# Designing a minibinder against an HNH endonuclease

Target, an HNH endonuclease or one domain of it: MGKNWDWSYQKGREKRMELEVDARMHNMPFDPRKIPLHSHCGTMQSHFNKGWQSVRAIDIQLRVDGQQSYKNAREALKKRFGESNGR

Starting binder: MSEEEEEIKEIIELIEELIKFLEEEPDSPLDPESMIKLDEEHARQVKRYIRELEEEGVDSELLRRLTEVGKEYEEALEEFIEAQRRRREEEQ

This is the structural model for those sequences.
Amino acid sequence: MGKNWDWSYQKGREKRMELEVDARMHNMPFDPRKIPLHSHCGTMQSHFNKGWQSVRAIDIQLRVDGQQSYKNAREALKKRFGESNGR
Amino acid sequence: MSEEEEEIKEIIELIEELIKFLEEEPDSPLDPESMIKLDEEHARQVKRYIRELEEEGVDSELLRRLTEVGKEYEEALEEFIEAQRRRREEEQ
Repeated sequence: MGKNWDWSYQKGREKRMELEVDARMHNMPFDPRKIPLHSHCGTMQSHFNKGWQSVRAIDIQLRVDGQQSYKNAREALKKRFGESNGR
Repeated sequence: MSEEEEEIKEIIELIEELIKFLEEEPDSPLDPESMIKLDEEHARQVKRYIRELEEEGVDSELLRRLTEVGKEYEEALEEFIEAQRRRREEEQ
């Protein structure tokens, strides 16, 4: 019983992070007031909404910074090893 | 420092960044399956590169370091894959 509500809360945080980080990475606008439908169960949706709303700007910025560093490292490796396949 | 040694050092630093992300982001990024596929390919490429350096007779501290970091990368990736599998089981 409590696991489903905690699960919904964590899904709210995860989806907020997913969508806002993706928008930041693509220079797209993001509206944190538009919360997605997670469940037709009102209690589960309420916990999802709380998780979504609990995400702070610093949380997003840290994930964007980490994602960018990871992406840059992958591209650099691809360039070093991929060139032997290309031309 | 030679061009080869500088390249080895740069690859070590890149792998360390990949390891850091894998260890610090236990909750899935946007597309974990695609991420895993790319990291598996990079891990294979790193192992091949190490083998090529060994065949060329390279015997340096940087090559030993690269070998250690490559193993750490494989271990971090295995732990990440297992963490994703556990999350799927918990959602069932």

All structures and binding effects here were predicted by computer, not measured.

## 1. Variant I11L/F21Q/M35I/E91W

For I11L/F21Q/M35I/E91W, the predicted change in binding was a decrease. In the starting design, the first template, binder Phe21 on helix 1 lay against target Gly66, Gln67 and Tyr70, while binder Ile11 met target Arg80, Met35 met Tyr70, and Glu91 paired with Lys11. The variant could not be placed reliably on the target. Losing the aromatic ring or the salt bridge may have hurt, but neither was tested alone.

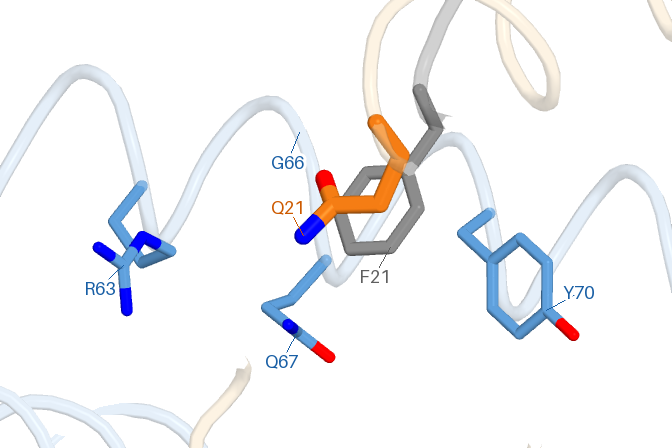
F21Q beside target Gly66, Gln67 and Tyr70, with the old side chain gray, the new one orange and target residues blue. Here and below, any dashes link polar atoms that lie close in one sampled model; some don't hold up in repeat predictions, and the text doesn't count them.

## 2. Variant I11R/E25Y/L30F/V46M

Once I11R/E25Y/L30F/V46M was introduced, the design became a weaker binder in the prediction. Binder Ile11 had touched target Arg80, and Val46 had touched Phe81; in the binder's loop, Glu25 had paired with target Arg63 and Leu30 had met Glu18. No dependable binding arrangement emerged, so repulsion between the new arginine and target Arg80 was only one possible cause.

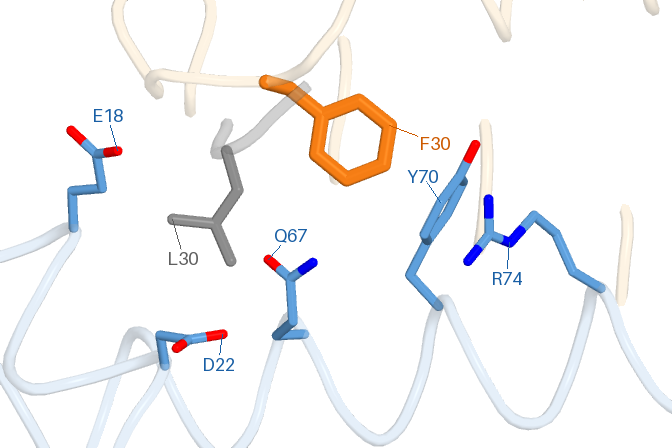
L30F near target Glu18, Gln67 and Tyr70, with the variant laid onto the earlier design's pose.

## 3. Variant E10D/E17L/F21W/E25Q

As a result of E10D/E17L/F21W/E25Q, predicted affinity toward the target was lost. Binder Glu10 and Glu25 had formed salt bridges with target Arg80 and Arg63, and binder Glu17 had only grazed target Ser69 and Ala73. The variant shortened one acid, neutralized the other two and enlarged the ring at binder position 21. Its placement was too uncertain for contacts to explain the loss.

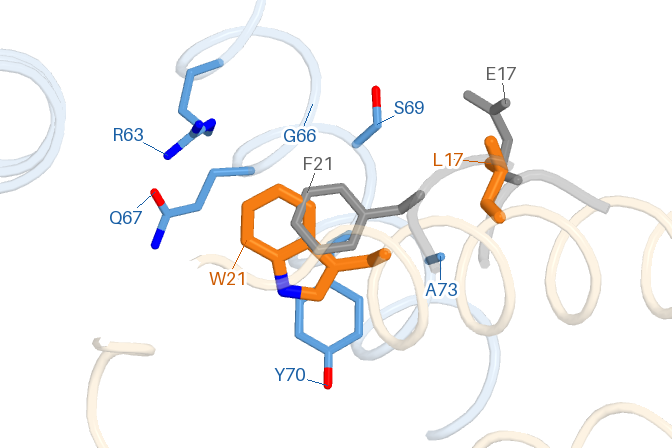
F21W and E17L near target Gly66, Gln67, Ser69, Tyr70 and Ala73.

## 4. Variant L38W

For L38W, the predicted change in binding was a large increase. Binder Leu38, on helix 2, had touched only target Arg74, whereas tryptophan reached Leu77 as well. Its broad indole ring probably suited both the arginine's long side chain and the nonpolar leucine. Binder Ile11 also gained contact with target Leu77, and Ser28 with Glu14, although binder His42 left target Arg74. This variant became the template.

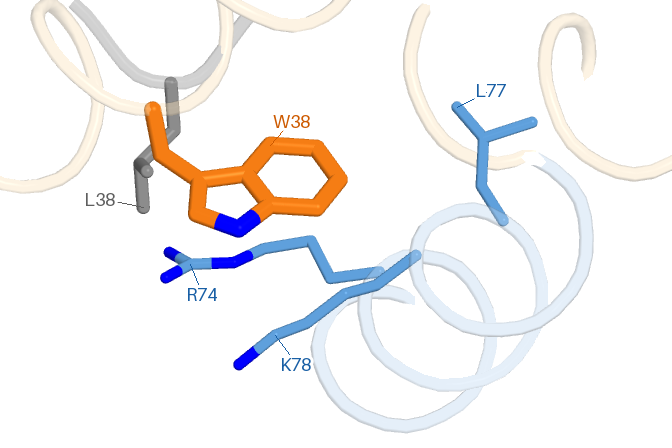
L38W beside target Arg74, Leu77 and Lys78.

## 5. Variant I11V/W38V/K47E/R87L

Once I11V/W38V/K47E/R87L was introduced, the design was predicted to be a much weaker binder. Both new valines lost target Leu77, and binder Val11 traded target Arg80 for Phe81. Binder Leu87 could not keep the arginine's salt bridge to target Glu14, while position 47 made no lasting contact either way. Thinner nonpolar coverage and the missing charge pair could both have contributed.

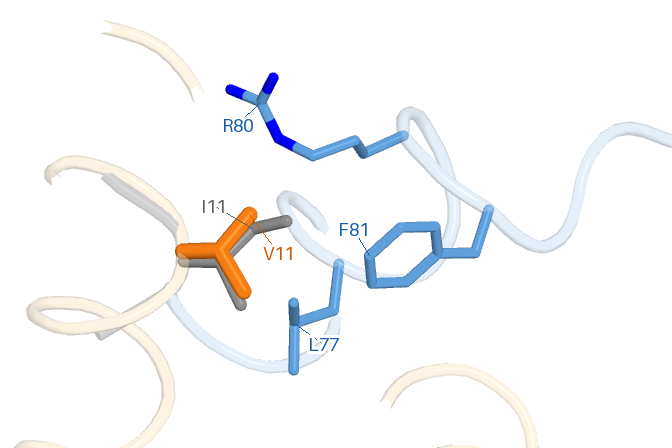
I11V near target Leu77, Arg80 and Phe81.

## 6. Variant D27K/W38E

As a result of D27K/W38E, predicted affinity fell. Binder Glu38 formed a salt bridge with target Arg74 but no longer reached Leu77, and binder Ile11 lost that leucine too. Binder position 27, in the loop, only brushed the target with either side chain. The new charge pair apparently did not repay the lost nonpolar contact.

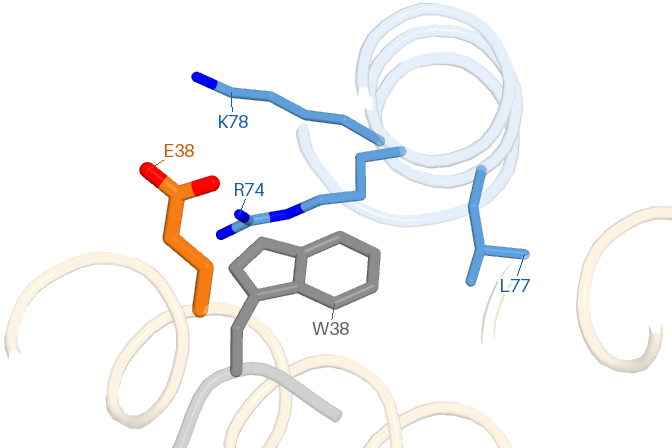
W38E beside target Arg74, Leu77 and Lys78.

## 7. Variant F21L/D27A

For F21L/D27A, the predicted change in binding was a large decrease. Binder Phe21 had spanned target Arg63, Gly66, Gln67 and Tyr70, while binder Asp27 had been peripheral. The variant had no trustworthy placement. The ring was the likelier loss, since a flat face can lie close over a glycine in a helix, but the mutations were not separated.

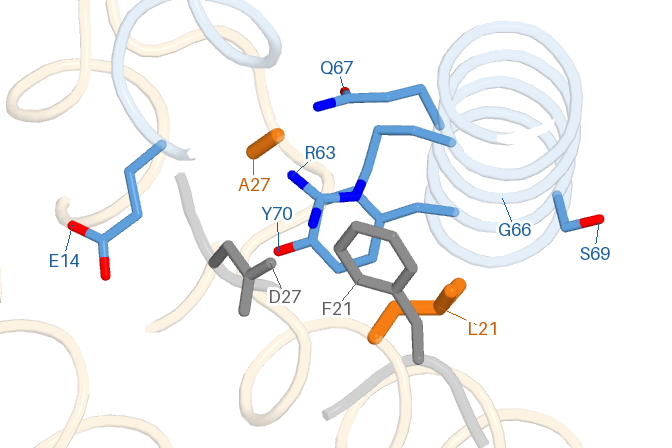
F21L and D27A near target Glu14, Arg63, Gly66, Gln67 and Tyr70.

## 8. Variant L30H/W38V

Once L30H/W38V was introduced, the design became a weaker binder by prediction. Binder Leu30 had touched target Glu18, Asp22 and Gln67, of which histidine kept only Glu18. Binder Val38 again fell short of target Leu77, and Ile11 lost it too. Binder His42 returned to target Arg74, evidently without making up the difference.

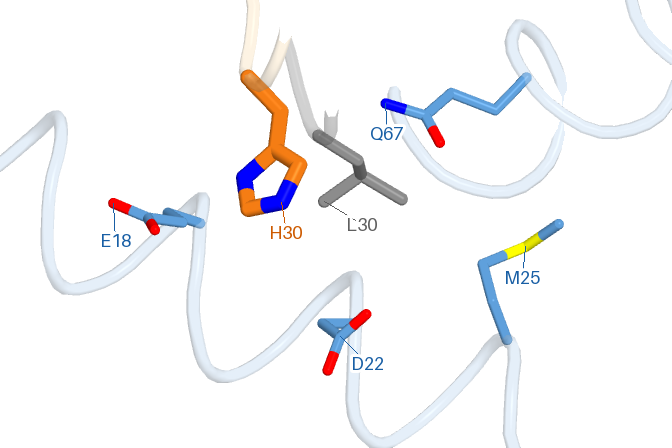
L30H near target Glu18, Asp22 and Gln67.

## 9. Variant S28V

As a result of S28V, predicted affinity was neither gained nor lost to any clear degree. Serine and valine at this binder loop position both rested against target Glu14, Met17 and Glu18. The serine's hydrogen bond to the target Glu14 backbone gave way to one between the binder backbone and target Arg63, seemingly an even trade. The template was unchanged.

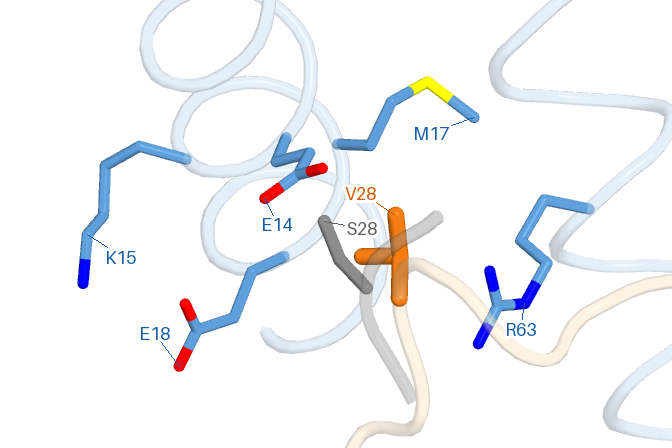
S28V among target Glu14, Met17, Glu18 and Arg63.

## 10. Variant E25F/E91D

For E25F/E91D, the predicted change in binding was an increase. Binder Glu25 had no persistent partner in this template, whereas phenylalanine lay against target Arg63, a plausible match of ring and flat cation. On binder helix 3, the shorter Asp91 kept the salt bridge to target Lys11 and also touched and hydrogen-bonded to Trp7. Binder Ser28 gained a hydrogen bond to target Arg63 but lost its packing with Glu14. Either mutation could have helped, and both entered the template.

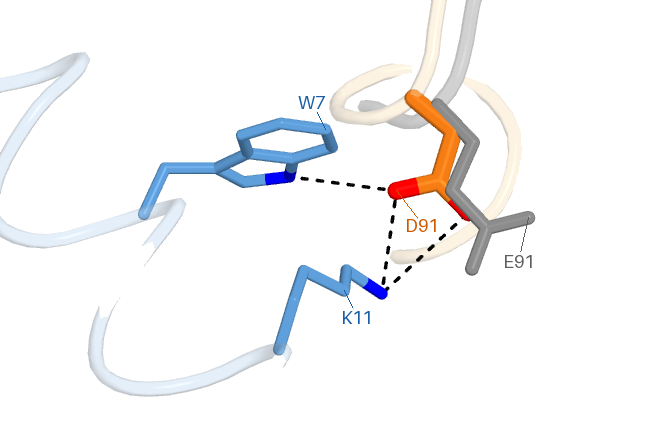
E91D beside target Trp7 and Lys11.

## 11. Variant E10D/E17P/S28V/L30F

Once E10D/E17P/S28V/L30F was introduced, the design was predicted to be a tighter binder. Binder Phe30 gave up the leucine's contacts with target Glu18, Val21 and Asp22, kept Gln67, and reached Tyr70 and Lys71. Binder Pro17 settled against target Ser69 and Ala73, which glutamate had scarcely reached, although proline usually strains a helix. Binder Val28 nestled against target Glu14, Met17 and Arg63, and Asp10 preserved the salt bridge to target Arg80.

The added packing probably helped, but no single mutation could be credited. E10D and L30F had each appeared in an earlier unfavorable combination, showing how little a group's outcome says about its members. All four were carried into the template.

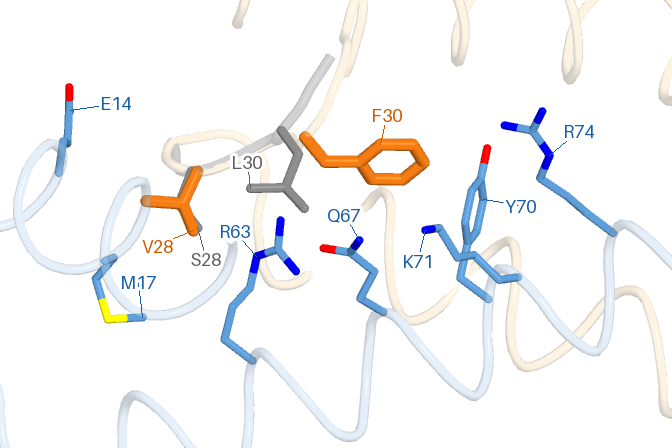
L30F and S28V near target Glu14, Met17, Arg63, Gln67, Tyr70 and Lys71.

## 12. Variant I11S/L14I/F21H/E52N

As a result of I11S/L14I/F21H/E52N, much predicted affinity was lost. Binder Ser11 gave up the isoleucine's contacts with target Leu77 and Phe81, and binder His21 lost target Arg63 and Gly66. Binder Glu7 also lost its salt bridge to target Arg80. Binder Ile14 added target Ala73 and position 52 was marginal, so the smaller, more polar residues at 11 and 21 were the likelier causes.

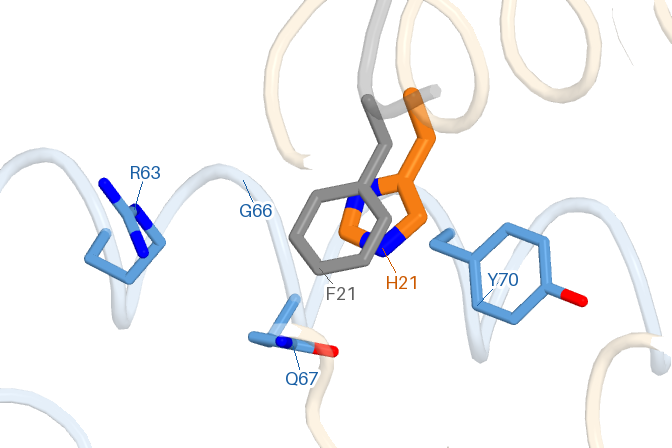
F21H beside target Arg63, Gly66, Gln67 and Tyr70.

## 13. Variant I11R/D27T/F30Y/R48K

For I11R/D27T/F30Y/R48K, the predicted change in binding was a large decrease. The binder shifted on the target. Its Tyr30 left target Gln67, Tyr70 and Lys71 and only skimmed Asp22, while its Arg11 kept target Phe81 but lost Leu77. Binder Thr27 removed a negative charge near target Glu14, but any benefit was apparently outweighed. Binder position 48 stayed out of steady contact.

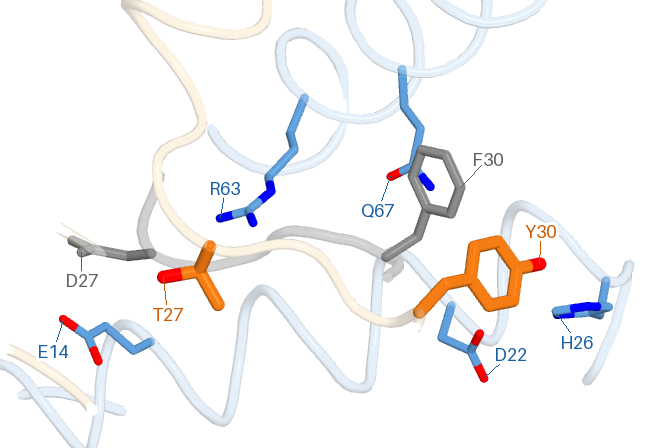
F30Y and D27T near target Glu14, Asp22 and Gln67, with the old binder laid onto the new pose.

## 14. Variant F30Q/H42N

Once F30Q/H42N was introduced, the design became a far weaker binder in the model. Binder Gln30 lost target Tyr70 and Lys71 and only grazed Asp22 and Gln67, suggesting that a flexible amide could not replace the ring. Binder Asn42 still touched target Leu77, as histidine had, but nearby binder Trp38 no longer did, so H42N may also have mattered.

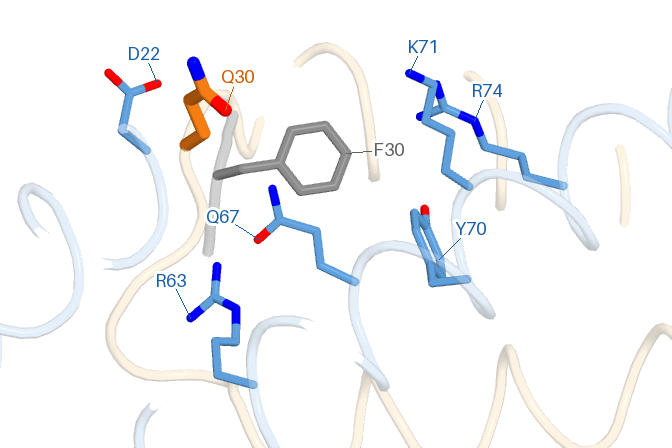
F30Q near target Asp22, Gln67, Tyr70 and Lys71.

## 15. Variant E7V/F30Y/M35L/E90V

As a result of E7V/F30Y/M35L/E90V, predicted affinity declined. Binder Val7 forfeited the salt bridge to target Arg80. Binder Tyr30 again left the phenylalanine's site, this time for target Glu18, perhaps because its hydroxyl fitted that site poorly. Binder Leu35 retained target Tyr70 and binder Val90 gained closer contact with target Trp7, apparently too little to compensate.

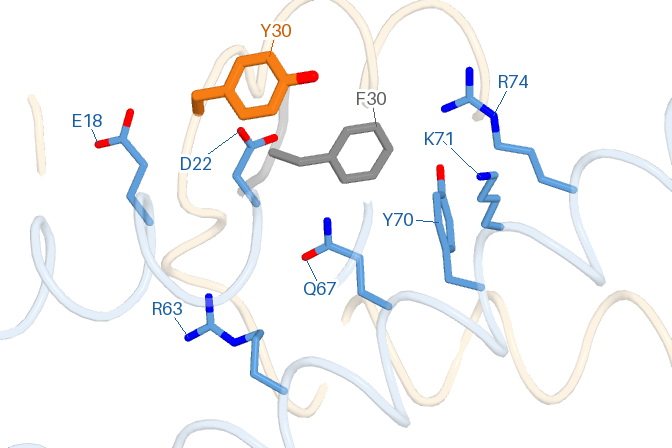
F30Y near target Glu18, Gln67, Tyr70 and Lys71.

## 16. Variant F25L

For F25L, the predicted change in binding was a large decrease. Binder Phe25 had covered target Leu62 and Arg63, but leucine kept only Arg63. Farther away, binder Ile11 and His42 lost target Leu77, and Pro17 lost Ser69. This single mutation suggested that nonpolar character was not enough here, and that the ring helped seat the whole binder.

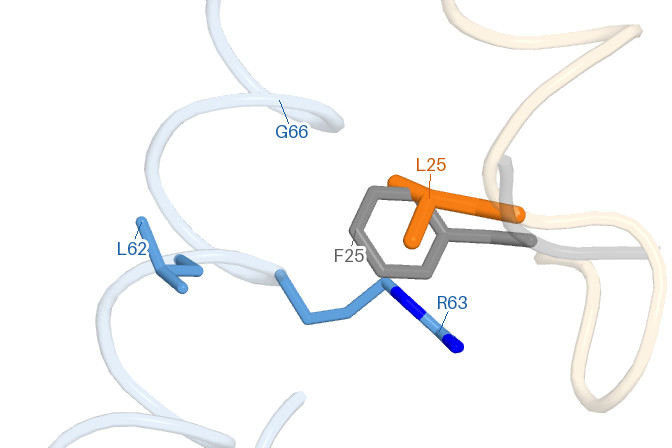
F25L beside target Leu62, Arg63 and Gly66.

## 17. Variant L14D

Once L14D was introduced, the design was predicted to be neither a clearly tighter nor a clearly weaker binder. On binder helix 1, aspartate kept the leucine's contacts with target Ala76 and Leu77 and formed a salt bridge to Arg80, while binder Glu7 lost its own. Binder Ile15 took over from Ile11 against target Leu77. The contacts seemed to have been redistributed with no net gain, and the template kept Leu14.

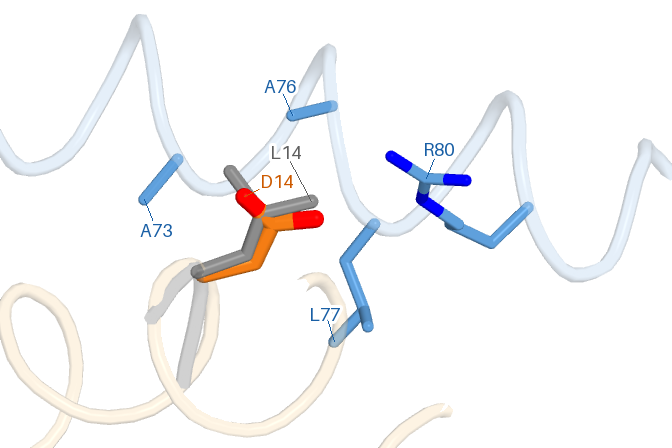
L14D near target Ala76, Leu77 and Arg80.

## 18. Variant D27Y/W38Q

As a result of D27Y/W38Q, predicted affinity dropped sharply. Binder Tyr27 removed the like charge near target Glu14 and made a backbone hydrogen bond to target Arg63. Binder Gln38 hydrogen-bonded to target Arg74 but missed Leu77, and binder Ile11 lost both Leu77 and Phe81. As with glutamate at 38, new polar bonds seemed a poor substitute for the indole's reach.

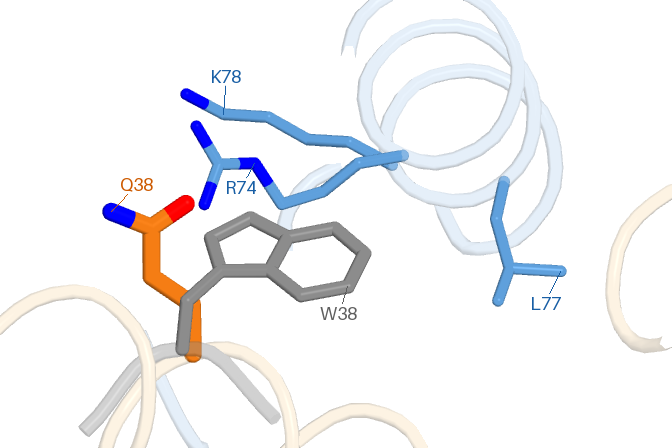
W38Q beside target Arg74, Leu77 and Lys78.

## 19. Variant V28I/F30M/W38I/D91E

For V28I/F30M/W38I/D91E, the predicted change in binding was a large decrease. Binder Ile28 only brushed target Met17 and Arg63, and binder Ile38 retained target Arg74 without Leu77. Binder Met30 and Glu91 made no stable contacts, losing the patch around target Tyr70 and the bonds to target Trp7 and Lys11, respectively. With every mutated site weakened, none could be singled out.

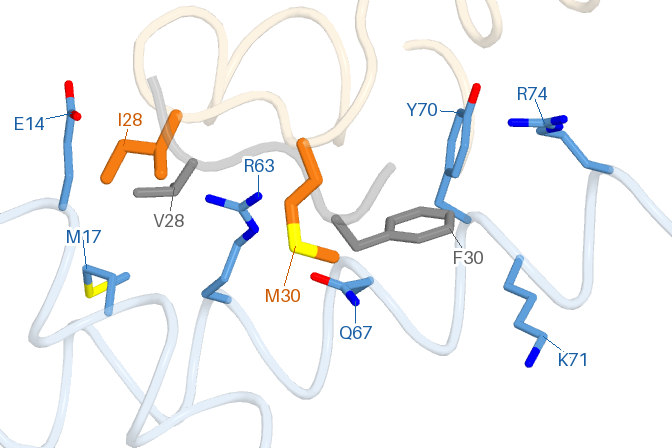
V28I and F30M near target Met17, Arg63, Gln67, Tyr70 and Lys71.

## The final design and what the target wants

The best design was variant 11, which carried E10D/E17P/E25F/S28V/L30F/L38W/E91D relative to the start. It was predicted to bind far better than the starting design, with a confidently modelled interface.

Final binder: MSEEEEEIKDIIELIEPLIKFLEEFPDVPFDPESMIKWDEEHARQVKRYIRELEEEGVDSELLRRLTEVGKEYEEALEEFIEAQRRRREEDQ

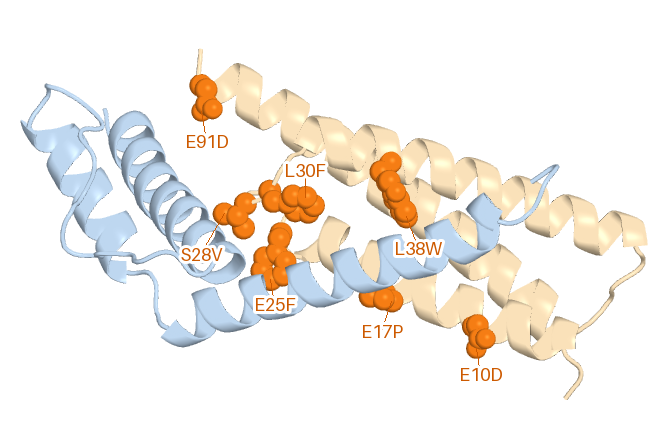
The final complex, with the target pale blue, the binder pale orange and the side chains that differ from the start as orange spheres.

The predictions favored broad aromatic side chains along the target helix running from Leu62 to Phe81. Single mutations supported binder Trp38, over target Arg74 and Leu77, and binder Phe25, over target Leu62 and Arg63. Combined mutations also pointed to phenylalanine at binder positions 21 and 30, both touching target Gln67 and Tyr70, and to isoleucine at 11, against target Leu77 and Phe81.

Around this core, the favored design placed acids at binder positions 7 and 10 for target Arg80, aspartate at 91 for target Trp7 and Lys11, and arginine at 87 for target Glu14, though none was tested alone. Binder position 28 accepted serine or valine, and 14 accepted leucine or aspartate.

The predictions argued against shrinking the aromatic residues, using tyrosine at binder position 30, or putting a small or charged residue at 11. Above all, they disfavored trading the tryptophan's nonpolar contact for a salt bridge or hydrogen bond, since every replacement of binder Trp38 lost target Leu77 and belonged to a variant with weaker predicted binding.